Side-chain replacements in a minibinder against a Paenibacillus DUF4367 protein

The target is a DUF4367 domain-containing protein from Paenibacillus, possibly a single domain of it.

Target sequence: MKYKVALTAVVGMMLTVSTSYAAVQYHSLKNKDGEVVYETKSTKTQQSGKTESEDERKRFNAFFELKEKVLKNGEAGLFYMVANNPDHQTNLGTKLTPFQNLAQLRDKITDKSVKIADSVNGNYKFKEAEVLFKNVQEVNPPSPEEKKAMAEKLRKQAEKSKKGYAMMPIKMTDQFSNIWVTYRNGEDTIQVTITNLNKKNGGMYIDEQSEFEQEKVQVKGVEMLHTEFGPSHVHNLTWVYESPDKKKRYAYNVQGNSDKISKESLMKIAESYLELINSK

Starting binder sequence: DDEEVEELIDAVRDIIFKMRKKKNKKSIGLAKAKIRKVLEEYGLVSELEAVSPRFQVALDDDDDDDDDVIRSLLEVLLRMVIKMIRRHDARRRR

Modelled complex:
């Protein structure tokens, strides 16, 4: 009886604490002109107005597996799947471009203001990277009429095929969406992410039920967001690079894969990255 | 155990499928939140948090754009979570 009452009181106190601290502080980063260039936003519960189709679900699952098998690294393709496709829809797929060699990565990234370090935190060495490049349909979307024409061509090809699909190659561009760099020291890793913001504000949506704390820090005069996730105690730093002509914006994020990488270590890594970015 | 792993992967696929149909910039965050709930009972939340900051987005209020990049990012998230689940299962069997 007393144990059950004490347990109930503890649960009640936890619920009260949860409601009393609901004011989460979300922070933003500003450029030199005071413009917001990055912010963290809460995701709120959303109701979907669209009904899910079992055909669409089955087609997506088959497409996802097929594109990973059929596309070579760094390729894009427009797919038409015969099965589960009563509405005669296509799927555009893109496969990541991996790099095991830093020099090859640097050569492939045509914007030379994008800097990638060969090591961080003393003994974490470049291990590998993956790049999501944009395909030509992502850069310059086809008209509805062009989309319909391609879909009809692919449908006819797919219906003649014994494979149950057809695919047309889609050209890639040298414009990146994201660069994911892995640095390794034994079993430990540090991730650096570079996101092309296309002159827009950057951001990250965090679930409203997530436990995290954010604060602003300064590293060599650059304002950064420090985030710590509550249960894992994983830390990350985020900052925005803006070119002098304001035509380019990149979000940088540095994070360890565990709580072993401290806030202080991340600030030193960011400092070394800023030095690299500011070098000529 | 094998059947449980495949059911977990199927749950994550379903989340990604549903989120990729949305025409808003929140889809990445919603996917992460729902995947977090699915992974919580399997002890993988810390690993999800380690990959979560990799999915920053450009914030644009123009909802008329068909953002194929967001759909591509959701598919990357799916691949990373599947790899995470399979690595965890392999370590557990050793």
């Amino acid at each position: 009886m007393k144990y059950k009452v004490a347990l109930t009181a503890v649960v009640g106190m936890m619920l009260t604490v949860s409601t009393s601290y609901a004011a989460v502080q979300y922070h933003s980063l500003k450029n030199k002109d005071g413009e917001v260039v990055y912010e963290t936003k809460s995701t709120k519960t959303q109701q979907s107005g669209k009904t899910e189709s079992e055909d669409e679900r089955k087609r997506f699952n088959a497409f996802f597996e097929l594109k990973e098998k059929v596309l070579k690294n760094g390729e894009a393709g427009l797919f038409y799947m015969v099965a589960n496709n009563p509405d005669h829809q296509t799927n555009l797929g893109t496969k990541l471009t991996p790099f095991q060699n830093l020099a090859q990565l640097r050569d492939k990234i045509t914007d030379k203001s994008v800097k990638i370090a060969d090591s961080v935190n003393g003994n974490y060495k470049f291990k590998e990277a993956e790049v999501l490049f944009k395909n030509v349909q992502e850069v310059n979307p086809p008209s509805p009429e062009e989309k319909k024409a391609m879909a009809e061509k692919l449908r006819k090809q797919a219906e003649k095929s014994k494979k149950g699909y057809a695919m047309m190659p889609i050209k890639m561009t040298d414009q990146f969406s994201n660069i994911w760099v892995t640095y390794r020291n034994g079993e430990d890793t540090i991730q650096v992410t570079i996101t092309n913001l296309n002159k827009k504000n950057g951001g990250m949506y965090i679930d409203e039920q997530s436990e995290f704390e954010q604060e602003k820090v300064q590293v060599k005069g650059v304002e950064m967001l420090h985030t710590e996730f509550g249960p894992s105690h994983v830390h990350n730093l985020t900052w925005v690079y803006e070119s002098p002509d304001k035509k380019k914006r990149y979000a940088y994020n540095v994070q360890g894969n565990s709580d072993k990488i401290s806030k202080e270590s991340l600030m030193k890594i960011a400092e070394s990255y800023l030095e690299l970015i500011n070098s000529k | 155990d094998d059947e449980e792993v495949e059911e977990l992967i199927d749950a994550v696929r379903d989340i990604i499928f549903k989120m990729r149909k949305k025409k808003n910039k929140k889809s990445i965050g919603l996917a992460k939140a729902k995947i977090r709930k699915v992974l919580e009972e399997y002890g993988l939340v810390s690993e999800l948090e380690a990959v979560s900051p990799r999915f920053q987005v450009a914030l644009d209020d123009d909802d008329d754009d068909d953002d194929d990049v967001i759909r591509s990012l959701l598919e990357v998230l799916l691949r990373m979570v599947i790899k995470m689940i399979r690595r965890h299962d392999a370590r557990r069997r050793r």

All structures and effects on binding described here are computational predictions, not measurements.

Variant 1 combines E49F and E75Q, and its predicted binding is far weaker than that of the starting design, which remains the reference. In binder helix 3, F49 still lies against target F229 but gives up the hydrogen bond to target S232. In helix 4, Q75 trades a salt bridge with target K67 for a hydrogen bond and leaves target F64 for F63. Either lost glutamate could be responsible.

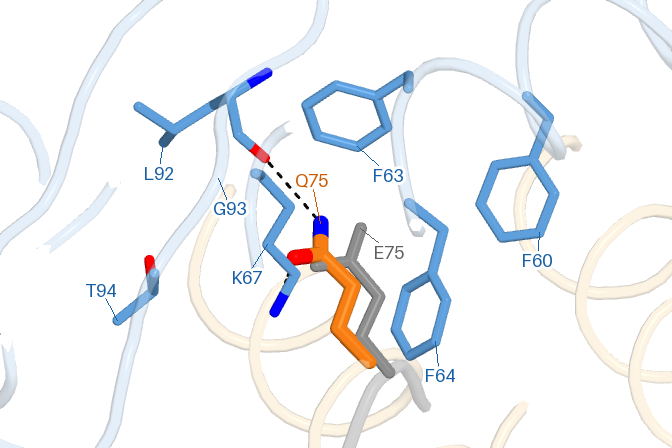
E75Q near target F63, F64 and K67, with the old side chain gray, the new one orange and target residues blue. Only one of the repeated predictions is pictured each time, with dashes for its possible hydrogen bonds; some don't hold up in repeat predictions, and the text doesn't count them.

Variant 2, with K21F and R79V, ranks lower than the reference. F21 in binder helix 1 rests against target E52 and E56, where lysine formed a salt bridge with E56. V79 in helix 4 meets target F64 but cannot pair with target E130 as arginine did. An aromatic ring is plausibly a poor substitute for a positive charge beside glutamates.

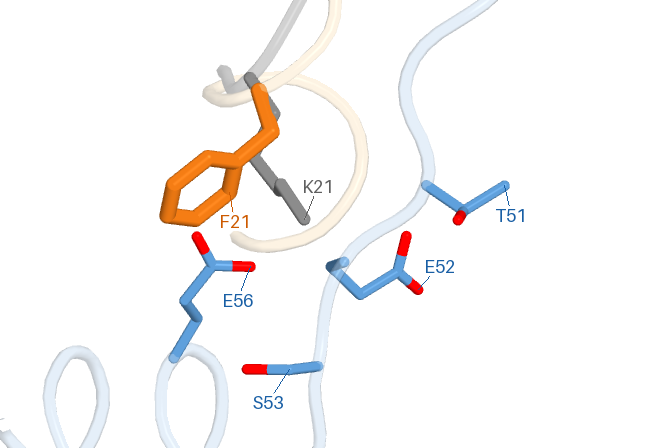
K21F beside target E52 and E56.

V57T and L78E greatly reduce predicted binding in variant 3. Binder loop residue 57 keeps its backbone hydrogen bond to target G203. L78 in helix 4 lies against target F60 and F64, whereas E78 only grazes F64. A charge beside these rings may be costly, although the threonine could also contribute.

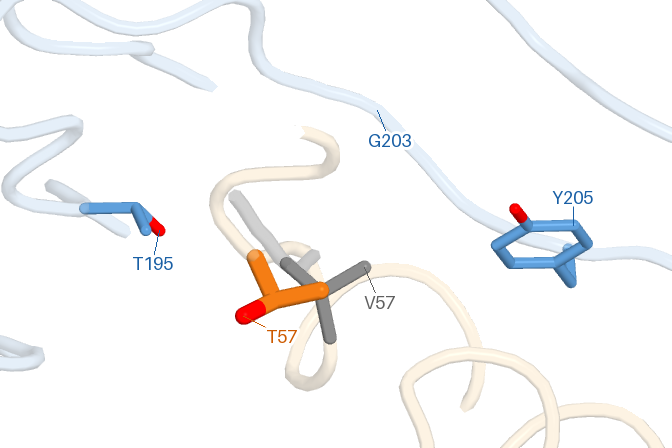
V57T with target T195, G203 and Y205.

Variant 4 carries K18E and A50S, and predicted binding is weaker. Binder K18 in helix 1 rests on target E52; glutamate gains a hydrogen bond to target S48 but brings a like charge close to E52. Since binder S50 preserves the backbone hydrogen bond to target Q255, repulsion is the likelier explanation.

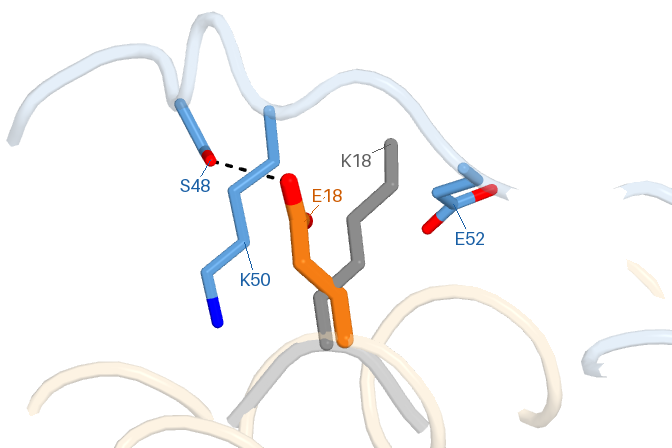
K18E near target S48, K50 and E52.

With F17Y and G29Y, variant 5 ranks lower. Binder Y17 keeps the phenylalanine's contacts with target E52, E56, R57 and F60 and adds a hydrogen bond to E56. In helix 2, Y29 reaches target M204 and Y205. These gains do not explain the decline, though binder D60 and S72 lose polar links to target K200 and E138, respectively.

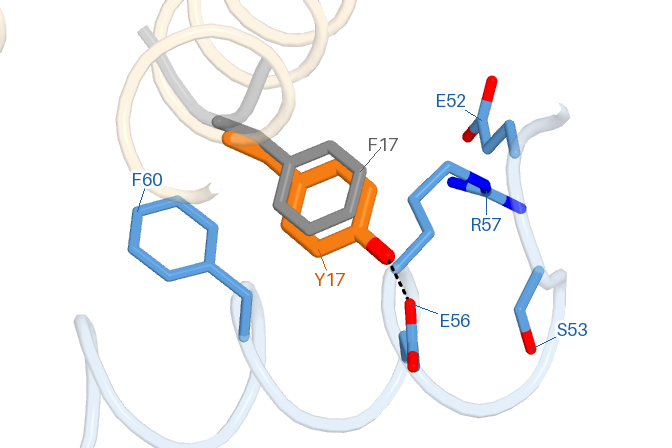
F17Y among target E52, E56, R57 and F60.

Predicted binding falls sharply in variant 6, which pairs the loop replacements F55Q and L59H. Binder position 55 makes only marginal contact before and after. H59 retains the backbone pairing with target N201 but loses the leucine's packing against target K41, G203 and Y205. Binder R54 also loses its hydrogen bonds to target W180 and Q191, suggesting that the whole segment is unsettled.

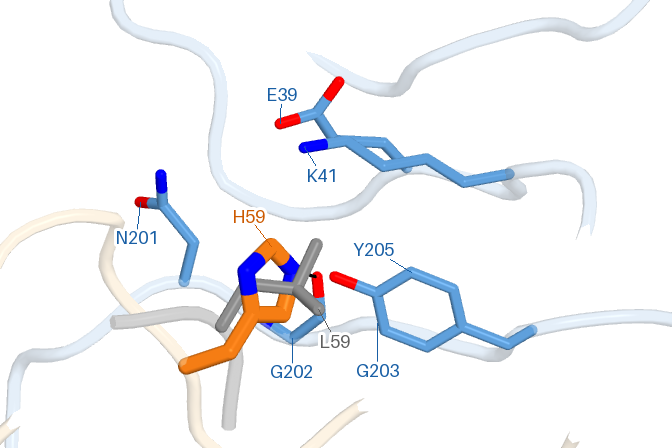
L59H with target K41, N201, G202, G203 and Y205.

Variant 7, F17Q with L78A, ranks far lower. Binder Q17 gives up the ring's broad contact with the target and scarcely reaches target F60, while A78 has no stable partner. Both original side chains cover F60, so stripping them together probably leaves this aromatic surface exposed.

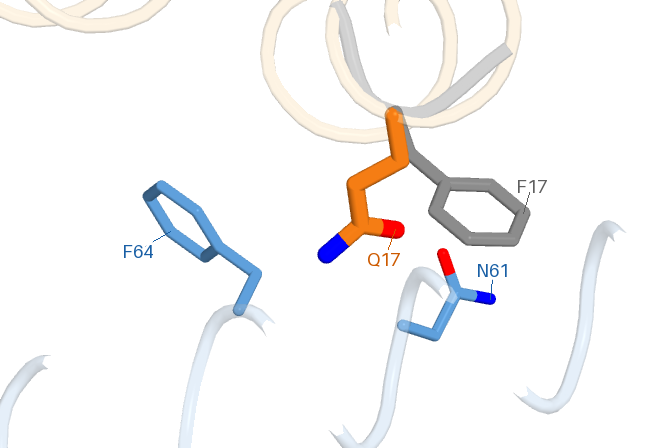
F17Q near target N61 and F64, with the old binder superimposed on the new pose.

K25S and L59K leave predicted binding essentially unchanged in variant 8, and neither is retained. Binder position 25 only brushes target Y205 in either form. K59 keeps the backbone pairing and still lies along target K41, G202 and G203. Its new salt bridge with target E39 may offset the lost Y205 contact and the like charge of K41.

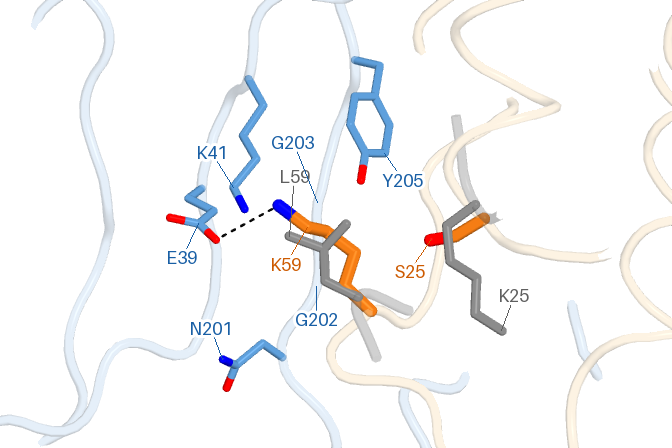
L59K, made together with K25S, near target E39, K41 and Y205.

Variant 9 introduces E49Y and D60E, and predicted binding is much weaker. The complex cannot be placed with confidence, so the new contacts are unknown. In the reference, binder E49 hydrogen bonds to target S232 and loop residue D60 pairs with target K200. Both aromatic replacements at 49 accompany large losses, which casts suspicion on that site without isolating it.

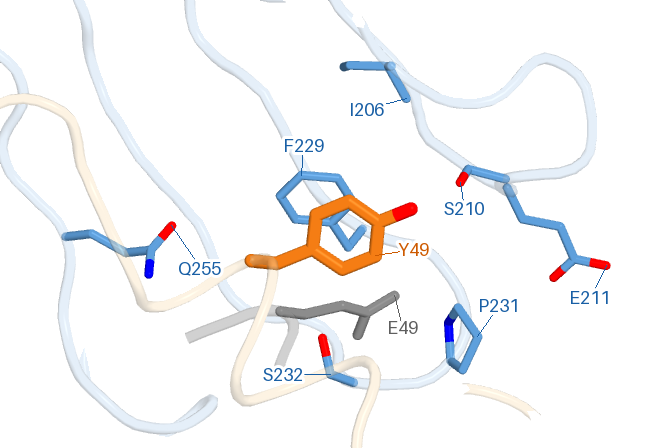
E49Y near target F229, P231 and S232, with the variant superimposed on the earlier design's pose.

For R54T with E75W, variant 10, predicted binding is reduced. Binder R54 at the end of helix 3 packs against and hydrogen bonds to target W180 and Q191; the shorter threonine engages target M204 and N253 instead. W75 spreads over target F60, F63 and F64 but forfeits the K67 salt bridge. The added aromatic contact apparently does not repay these losses.

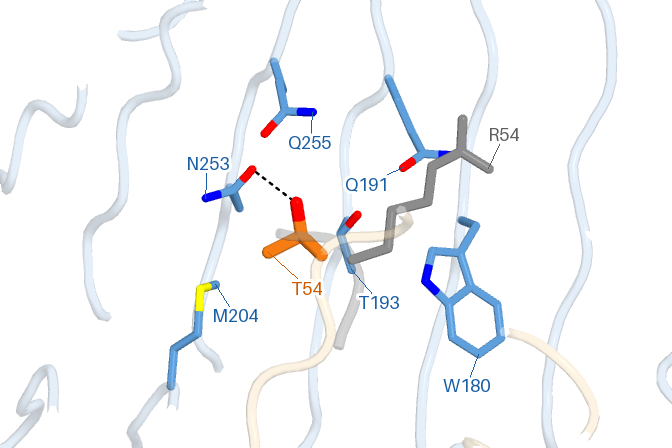
R54T with target W180, Q191, M204 and N253.

Variant 11, bearing A50L and L78V, ranks level with the reference and is not retained. Binder L50 keeps the backbone bond to target Q255 and adds contact with target N257. V78 loses steady contact, but binder I16 and R13 now meet target F60 and F64, respectively. The leucine at 78 thus seems dispensable when other residues cover these rings.

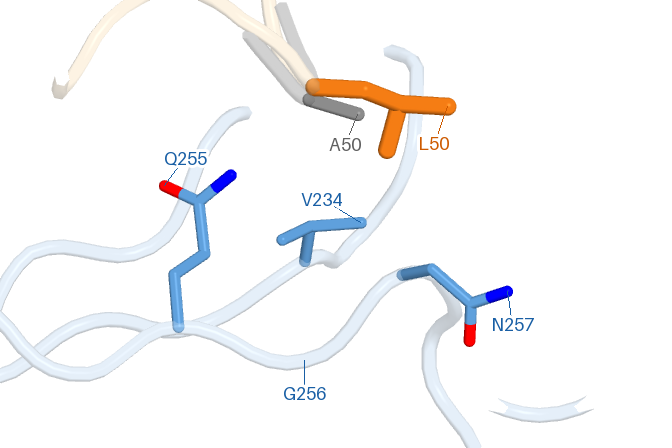
A50L beside target Q255 and N257.

V51I and D65E improve predicted binding, and variant 12 becomes the reference. Binder I51 in helix 3 only grazes target Q255, as valine did. The longer loop residue E65 just reaches target K134, E138, V139 and N198. Such faint contacts do not explain the gain. Elsewhere, binder F55 settles on target W180 and binder L30 on target T43, while binder E75 loses packing.

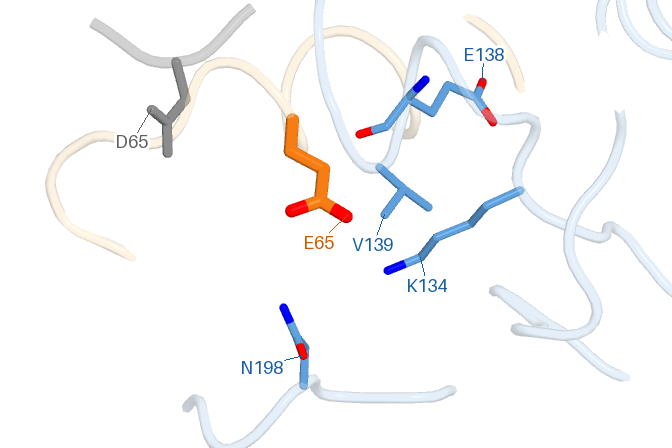
D65E near target K134, E138, V139 and N198, with the old binder superimposed on the new pose.

In variant 13, K32L and R79N make no appreciable difference to predicted binding, so variant 12 stands. Binder L32 in helix 2 loses the lysine's hydrogen bond to the backbone of target Y205. N79 exchanges the salt bridge with target E130 for contact with target F64 and a hydrogen bond to target E68. That salt bridge therefore appears replaceable, which points toward K21F in variant 2, although valine also lacks asparagine's hydrogen bond.

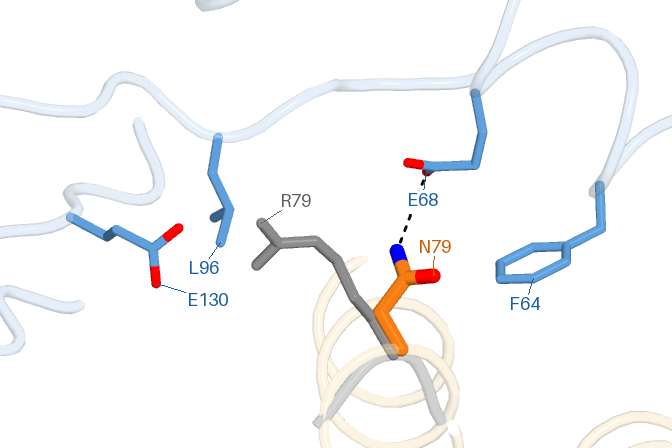
R79N with target F64, E68 and E130.

Variant 14 combines A33V and I51A and ranks lower. Binder V33 in helix 2 stays on target D207 and adds target T43, while A51 makes no lasting contact. Binder E49 leaves target F229 and S232 for S210, so one or both size changes may shift helix 3.

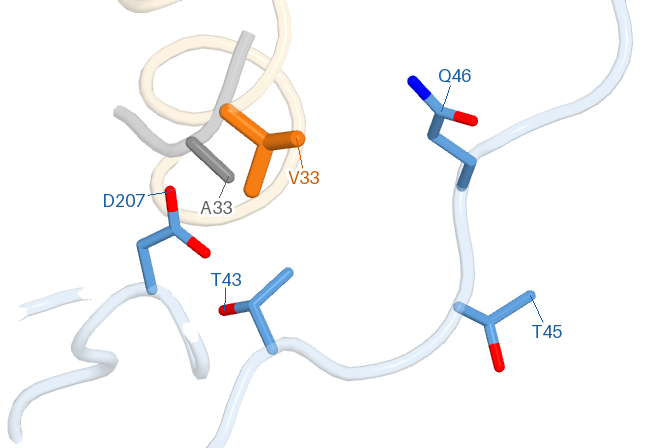
A33V near target T43 and D207.

Predicted binding is stronger with K25A and V69S, making variant 15 the reference. Binder A25 remains at the fringe of target Y205. In helix 4, V69 packs against target K134 and E138, whereas serine touches them and S177 only lightly. A small polar residue may suit these charged neighbors better, but the contacts offer no clear explanation, and neither replacement is tested alone.

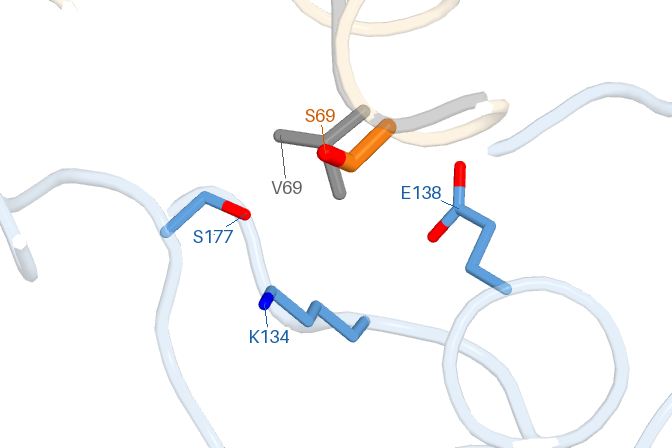
V69S with target K134, E138 and S177.

Variant 16, with L59Y and S69K, ranks lower than that reference. Binder Y59 keeps most of the leucine's contacts and adds hydrogen bonds to target E39. K69 lies against target S177 and bonds to the backbone of target N196. These additions do not account for the decline, although binder R36 and P53 lose contact with target D207 and M204, respectively.

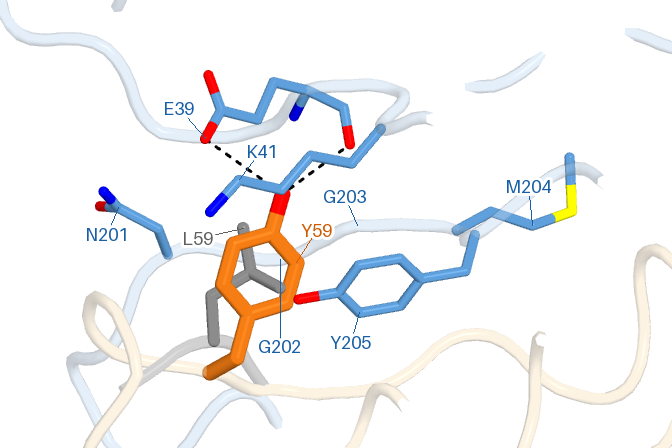
L59Y with target E39, K41, G203 and Y205.

The best design overall is variant 15, which carries K25A, V51I, D65E and V69S. It ranks far higher than the starting design, and its interface is predicted with confidence.

Final binder sequence: DDEEVEELIDAVRDIIFKMRKKKNAKSIGLAKAKIRKVLEEYGLVSELEAISPRFQVALDDDDDEDDDSIRSLLEVLLRMVIKMIRRHDARRRR

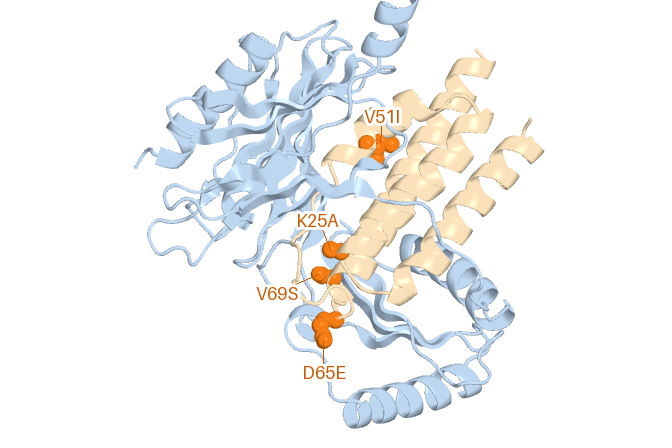
The final complex, with the target pale blue, the binder pale orange and side chains that differ from the start as orange spheres.

The predictions favor keeping the central contacts and adjusting their margins, though paired replacements make each assignment tentative. Binder helix 1 is best served by phenylalanine at 17 against target F60 and lysines at 18 and 21 beside target E52 and E56. Helix 3 favors glutamate at 49 for target S232 and arginine at 54 for target W180 and Q191. The following loop pairs its backbone with target G203 and N201, with a flexible aliphatic chain, leucine or lysine, preferred at 59. In helix 4, binder L73, V76 and M80 cover target W180, glutamate at 75 pairs with target K67, and a nonpolar residue at 78 suits the site facing target F60 and F64.

At the margins, the predictions favor A25 together with S69, and I51 together with E65, while binder positions 32, 50 and 79 tolerate some change. They disfavor designs with rings at 21, 49 or 59, negative charge at 18 or 78, or positions 17 and 78 stripped together. Additional contacts alone do not reliably bring stronger predicted binding.